User: The target is a PTS EIIB type-3 domain-containing protein from Enterococcaceae.

Target sequence: MMKKIAFVLYGKQLVSVTYIGGLPYTKDLEKKLQAALADTYEVTFKWEEALKNQTVDALIIPEPFMPILNEGNIPEIKVPAHLLLDKQVVEVKRIIDEFFY

Starting nanobody: QVQLQESGGGLVQPGGSLRLSCAASGSISSFDSMGWYRQDPGKGRELVALILKSGKAFYAGSVKGRFTISRDNAKNTVYLEMSSLKPEDTAVYYCNAYRYYPNGKSEDFWGQGTQVTVSS

Co-folded model of the target and the binder:
């Protein structure tokens, strides 16, 4: 069974929304993450829905960005935000792999 | 243990300029990133600008073209040059230094903040 993960790149349920580079800029990062991770993980970027419905095995949290309210106690994998900003998706995958495997 | 101290905040008119400084108690050359965050009362802390060890800089869309982050490793100091200031830039500004280790552990240091108020 392929592990399911959700990336926390922004949050609507928090009054203030923090983006890595603004709304249109996350699309390129999302494409690169999908390409790097899809052979190993089922990936979503709809993390609020995934948390609410308990549909993922982990949340990927950029450090040291704003924390989220994780009422469902889904495991959190902390990833350096600078790796996401610099689109170092291979290193991001390595961190996620070390958590699961 | 690194301590960070911000300075340079204050009251300024719209369109004005300020320079924030963040002095570290030790070497900053080993941090993977340093940055500036800001927080309005009752809101979460948001990224304003981040500078990587390589010198590459990233900015929130709302400040891009108006703010410039820089670091001086010899002086163990990070700067935020703010120009064309707007009332919506009013916030407490925090300096951050972040280091990540291969074993999955991280160090995350914050200053106590400096108030910037942009008001006519």
């Amino acid at each position: 069974m392929m592990k399911k993960i959700a990336f926390v790149l922004y949050g609507k349920q928090l009054v203030s929304v923090t983006y890595i580079g603004g709304l249109p800029y996350t699309k390129d990062l999302e494409k690169k993450l999908q390409a790097a991770l899809a052979d190993t993980y089922e990936v979503t970027f709809k993390w609020e829905e995934a948390l609410k419905n308990q549909t993922v095995d982990a949340l990927i949290i950029p450090e040291p960005f704003m924390p989220i309210l994780n009422e469902g106690n889904i495991p959190e994998i902390k990833v350096p935000a600078h790796l996401l900003l610099d689109k170092q998706v291979v290193e991001v995958k390595r961190i996620i792999d070390e958590f699961f495997y | 243990q690194v301590q960070l101290q911000e300075s340079g905040g204050g009251l300024v008119q719209p369109g004005g300029s300020l320079r924030l400084s963040c002095a570290a108690s030790g070497s900053i050359s080993s941090f993977d990133s340093m940055g500036w965050y800001r927080q309005d009362p009752g809101k979460g802390r948001e990224l304003v600008a981040l500078i990587l060890k390589s010198g590459k800089a990233f900015y929130a869309g709302s400040v891009k073209g108006r703010f410039t982050i820089s670091r001086d490793n010899a002086k163990n100091t990070v700067y935020l040059e703010m120009s064309s200031l707007k009332p919506e830039d009013t916030a407490v500004y925090y300096c951050n230094a972040y280091r990540y280790y291969p074993n999955g552990k991280s160090e995350d240091f914050w200053g106590q903040g400096t108030q910037v108020t942009v008001s006519s």

All structures and effects on binding here are computed, reflecting a prediction model's view of the interface rather than measurements.

What does S33G+L52H do to the nanobody?

Expert: S33 in CDR1 has no steady contact, while L52 in CDR2 rests against target H82. Predicted affinity falls sharply, and no reliable pose emerges. Glycine may loosen CDR1, or histidine may pack less well than leucine.

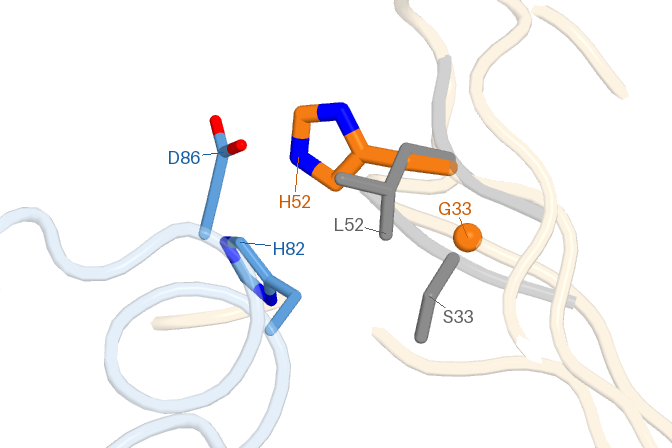
L52H and S33G are overlaid on the parent's pose, with old side chains gray, new ones orange, and target H82 and D86 blue. Only one of the repeated predictions is pictured each time, with dashes for its possible hydrogen bonds; only those that persist from model to model count as bonds in the text.

User: What about Y98R?

Expert: Y98 in CDR3 hydrogen-bonds to target E63 and lies against E63, P64 and P80. The change brings a large fall in predicted affinity, leaving the pose uncertain. Arginine could complement the glutamate's charge, but probably cannot replace an aromatic ring against prolines.

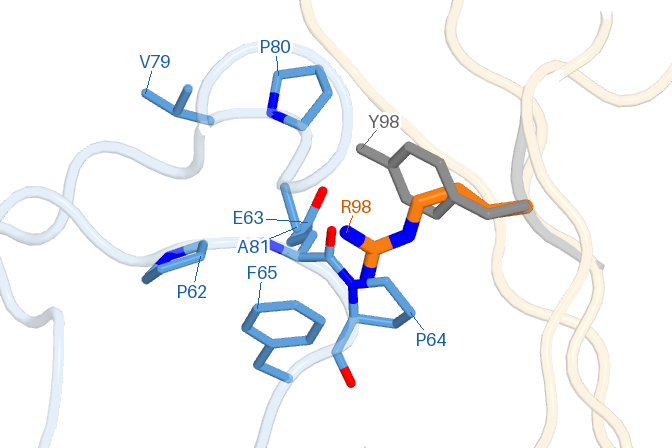
Y98R is overlaid on the parent's pose near target E63, P64 and P80.

User: And F58S+N96F+Y100V?

Expert: F58 in CDR2 contacts target L85. In CDR3, N96 grazes target P64, and Y100 covers target P80 and I95. Predicted affinity falls steeply, with no dependable pose. Shrinking two aromatics probably sacrifices hydrophobic contact, though added bulk at 96 could also hurt.

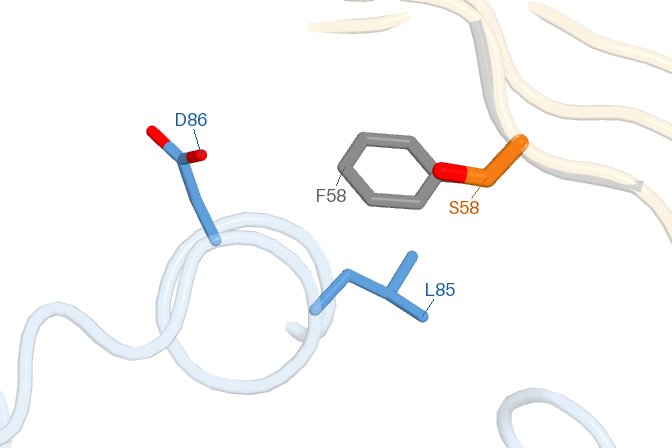
F58S is overlaid on the parent's pose beside target L85 and D86.

User: How does D32T+S106A fare?

Expert: D32 in CDR1 touches target H82, and S106 in CDR3 hydrogen-bonds to target E63. This mutant falls far below the parent in predicted affinity and cannot be placed confidently. Losing the carboxylate, the serine hydroxyl or both may be responsible.

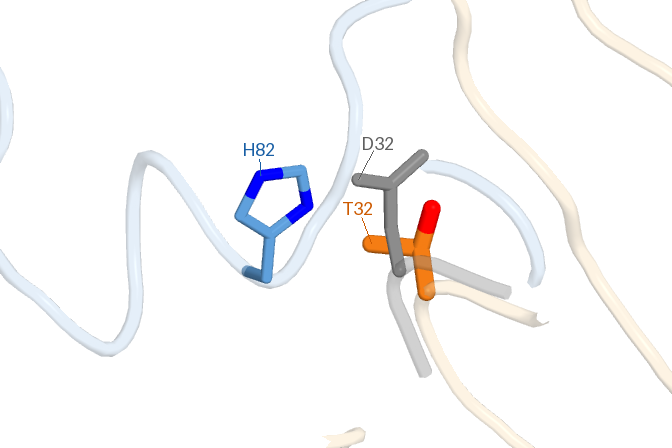
D32T is shown beside target H82.

User: What happens with Y98K?

Expert: This replaces the tyrosine lying against target E63, P64 and P80. Predicted affinity falls heavily, and the pose is unresolved. As with arginine, a positive charge seems a poor substitute for the ring and hydroxyl.

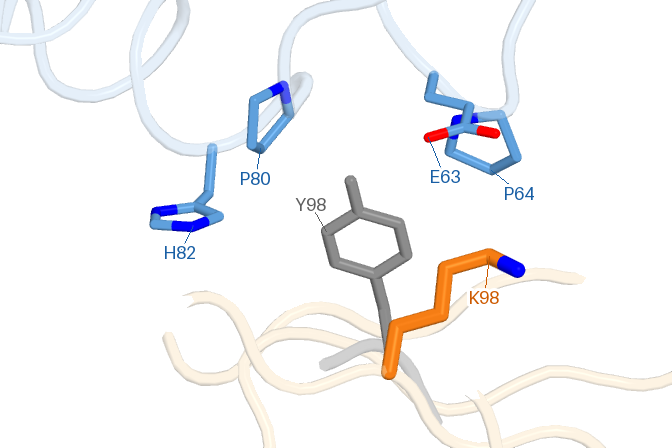
Y98K appears with target E63, P64, P80 and H82.

User: And Y98G+D108N?

Expert: Besides that tyrosine, this changes CDR3's D108, which skims target P64. Predicted affinity falls. G98 makes no steady contact, and N108 only brushes target E63 and P64. The binder shifts, bringing Y37 onto target P64 and Y100 onto target H82, which D32 leaves. The missing ring is the likeliest cost.

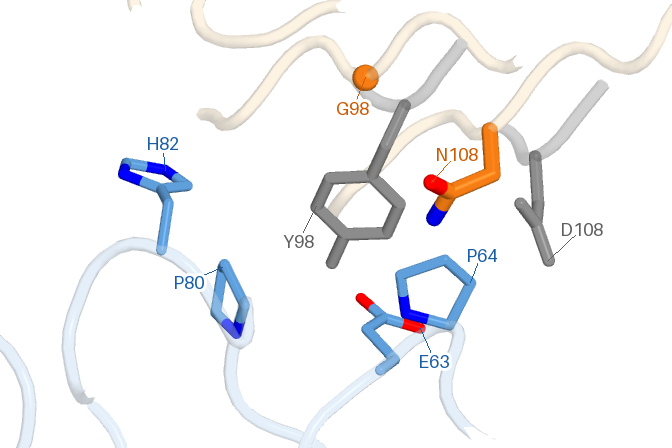
Y98G and D108N are shown with target E63, P64, P80 and H82.

User: What about L52Y+Y98R?

Expert: L52 meets target H82, and Y98 meets target E63, P64 and P80. There is a steep fall in predicted affinity, with no trustworthy pose. Y98R alone behaves similarly, so this says little about tyrosine at 52.

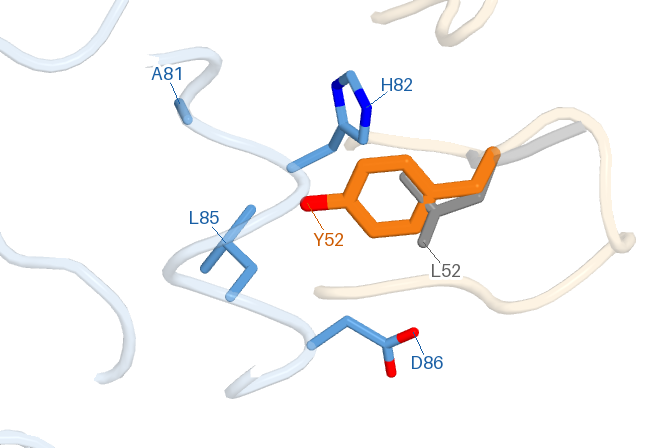
L52Y is overlaid on the parent's pose near target A81, H82, L85 and D86.

User: What does N103R+E107D do?

Expert: Neither CDR3 residue steadily touches the target. Predicted affinity rises, and this mutant becomes the parent. In a shifted pose, R103 forms a backbone hydrogen bond with target E98, D107 makes no steady contact, and binder D108 sits near the like-charged target E63. The new bond may help, but neither change is tested alone.

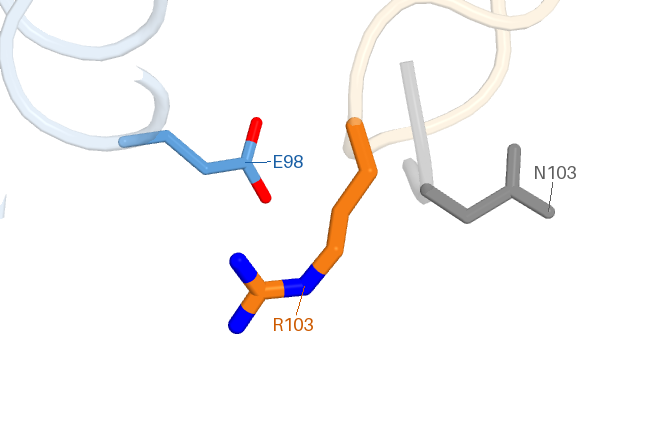
N103R is shown with target E98.

User: And D108N by itself?

Expert: D108 now holds its negative charge close to target E63. The change raises predicted affinity and is carried forward. N108 only lightly touches target E63 and P64, so the gain probably comes from removing repulsion while keeping a similar shape.

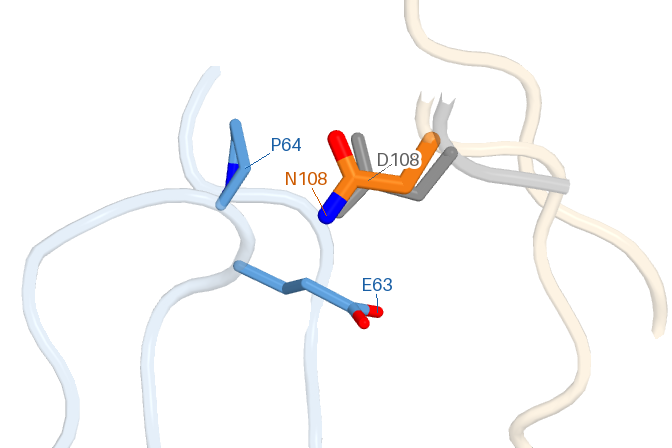
D108N appears beside target E63 and P64.

User: How about D32M?

Expert: D32 sits against target H82. With methionine, predicted affinity falls. M32 still touches H82, suggesting that a short, acidic side chain suits this histidine better than a long, nonpolar one.

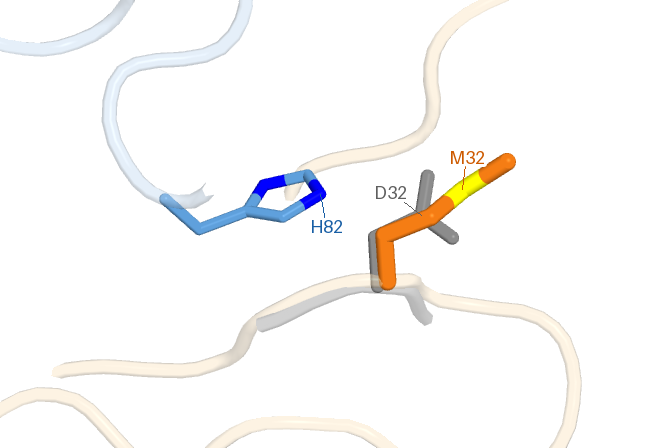
D32M is drawn next to target H82.

User: What comes of D32Q+Y98N?

Expert: Both residues touch target H82 in this parent, and Y98 retains its contacts with target E63, P64 and P80. Predicted affinity falls sharply, without a reliable pose. Asparagine probably cannot span the tyrosine's patch, and losing the charge at 32 may add to the cost.

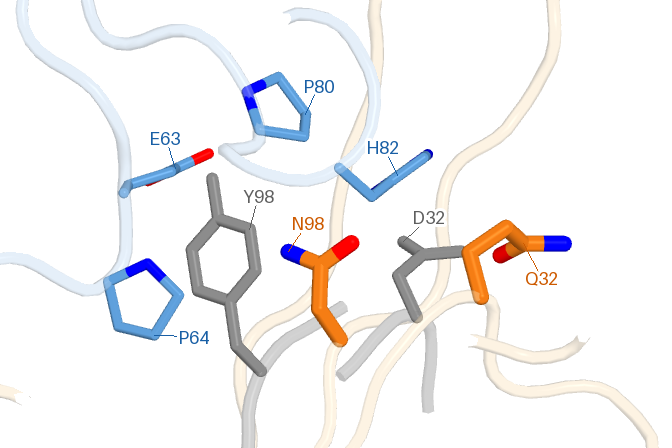
Y98N and D32Q appear with target E63, P64, P80 and H82.

User: And S106K?

Expert: S106 hydrogen-bonds to target E63. Predicted affinity falls, even though K106 forms a salt bridge with E63. The pose moves, separating binder S33 and L50 from target H82, and binder F58 from target D86. Accommodating the long lysine seems to cost more than the charge pair returns.

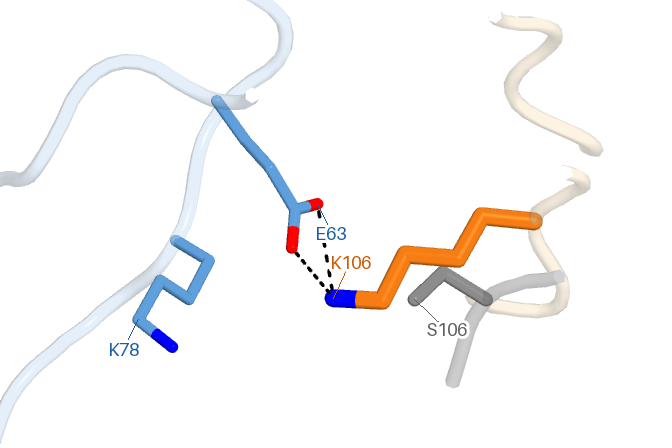
S106K is shown with target E63 and K78.

User: What about F58W+N96Q+Y100M?

Expert: F58 lies against target L85 and D86, N96 grazes target P64, and Y100 contacts target P80 and I95. The fall in predicted affinity is large, and the binder's placement is uncertain. Positions 58 and 100 stay hydrophobic, so their shapes may matter, though N96Q could also be responsible.

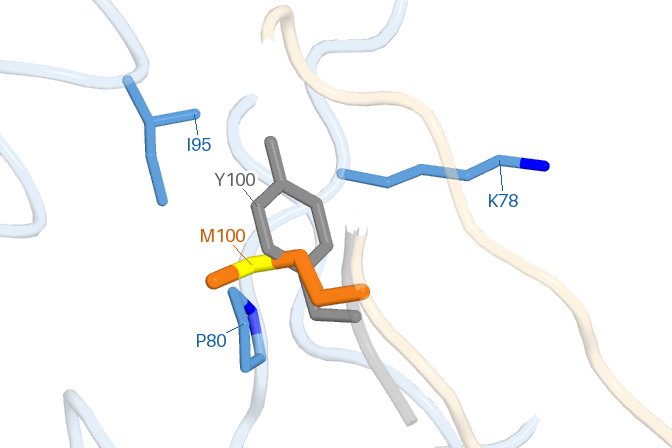
Y100M appears with target K78, P80 and I95.

User: How does L52R+F58N+Y59R fare?

Expert: In CDR2, L52 touches target H82 and D86, F58 touches target L85 and D86, and Y59 has no steady partner. Predicted affinity falls. R52 meets target H82 and L85 and forms a salt bridge with D86. N58 contacts target V17, while R59 skims target S16, V17 and T18. Binder S33 and L50 lose target H82, and binder W110 loses target P64. Again, lost packing may outweigh a new salt bridge.

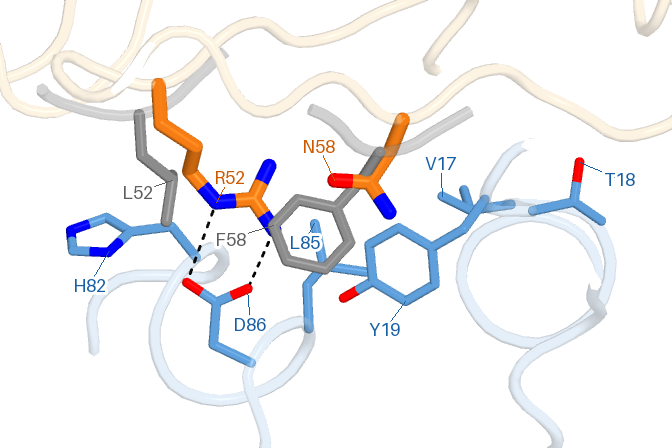
L52R and F58N are shown with target V17, H82, L85 and D86.

User: And D32S+L50I+N108K?

Expert: D32 and CDR2's L50 rest against target H82, while N108 brushes target E63 and P64. Predicted affinity falls a long way. S32 stays on H82, I50 moves to target L85, and K108 forms a salt bridge with E63. The shifted binder loses contacts from S33 to target H82, F58 to target D86, and R103 to target E98. That displacement may explain the fall, but no single change can be blamed.

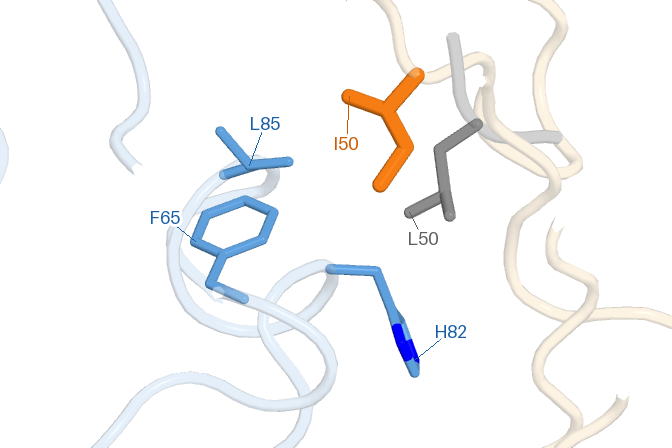
L50I is drawn with target F65, H82 and L85.

User: What does L52I+P102G+S106T do?

Expert: L52 contacts target H82 and D86, CDR3's P102 grazes target E98, and S106 hydrogen-bonds to target E63. Predicted affinity rises, and all three changes are kept. I52 retains both partners, G102 has no steady contact, and T106 only brushes E63, while binder L50 gains target L85. CDR2 may fit more snugly or CDR3 may relax, but the contacts do not settle the cause.

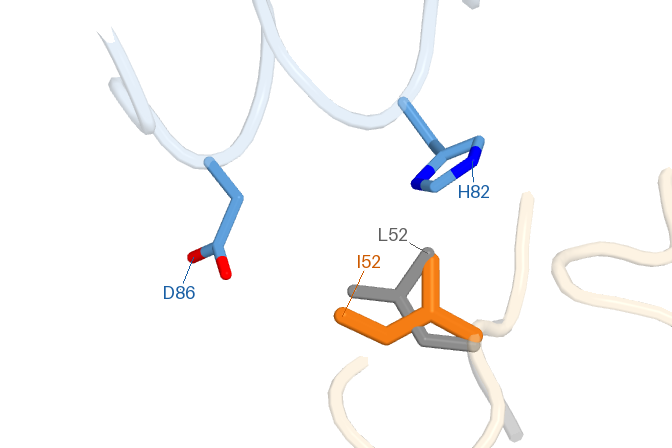
L52I appears beside target H82 and D86.

User: Which design is best overall, and what does this target want from a binder?

Expert: The best carries L52I+P102G+N103R+S106T+E107D+D108N, with a confidently modelled interface and predicted affinity far above that of the starting design.

Final sequence: QVQLQESGGGLVQPGGSLRLSCAASGSISSFDSMGWYRQDPGKGRELVALIIKSGKAFYAGSVKGRFTISRDNAKNTVYLEMSSLKPEDTAVYYCNAYRYYGRGKTDNFWGQGTQVTVSS

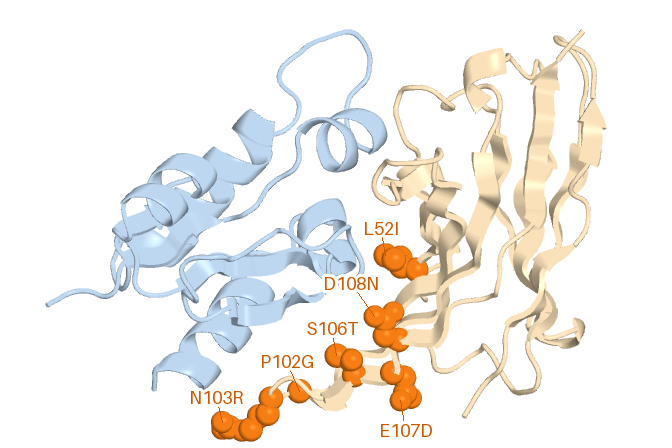
The final complex shows the target in pale blue, the binder in pale orange and the changed side chains as orange spheres.

The predictions favor tyrosine at binder position 98, hydrogen-bonding to target E63 and covering P64, P80 and H82. They also support keeping the aromatic Y100 against target P80 and I95, and F58 against target L85 and D86, though those two are changed only in combinations.

Around target H82, they favor the binder's short, acidic D32 and branched hydrophobic residues at 50 and 52. Near target E63, they prefer neutral asparagine to aspartate at 108, and a small side chain at 106, whose hydrogen bond appears dispensable. R103, gained together with D107, extends the interface to target E98.

Several untested binder positions complete the modelled interface: Y37 and L47 meet target F65, W110 meets target P64, and K56 and E46 form salt bridges with target D86 and K12, respectively.

The predictions argue against removing the interface aromatics, placing an acid beside target E63, or adding a long, positive side chain whose salt bridge comes at the expense of existing packing.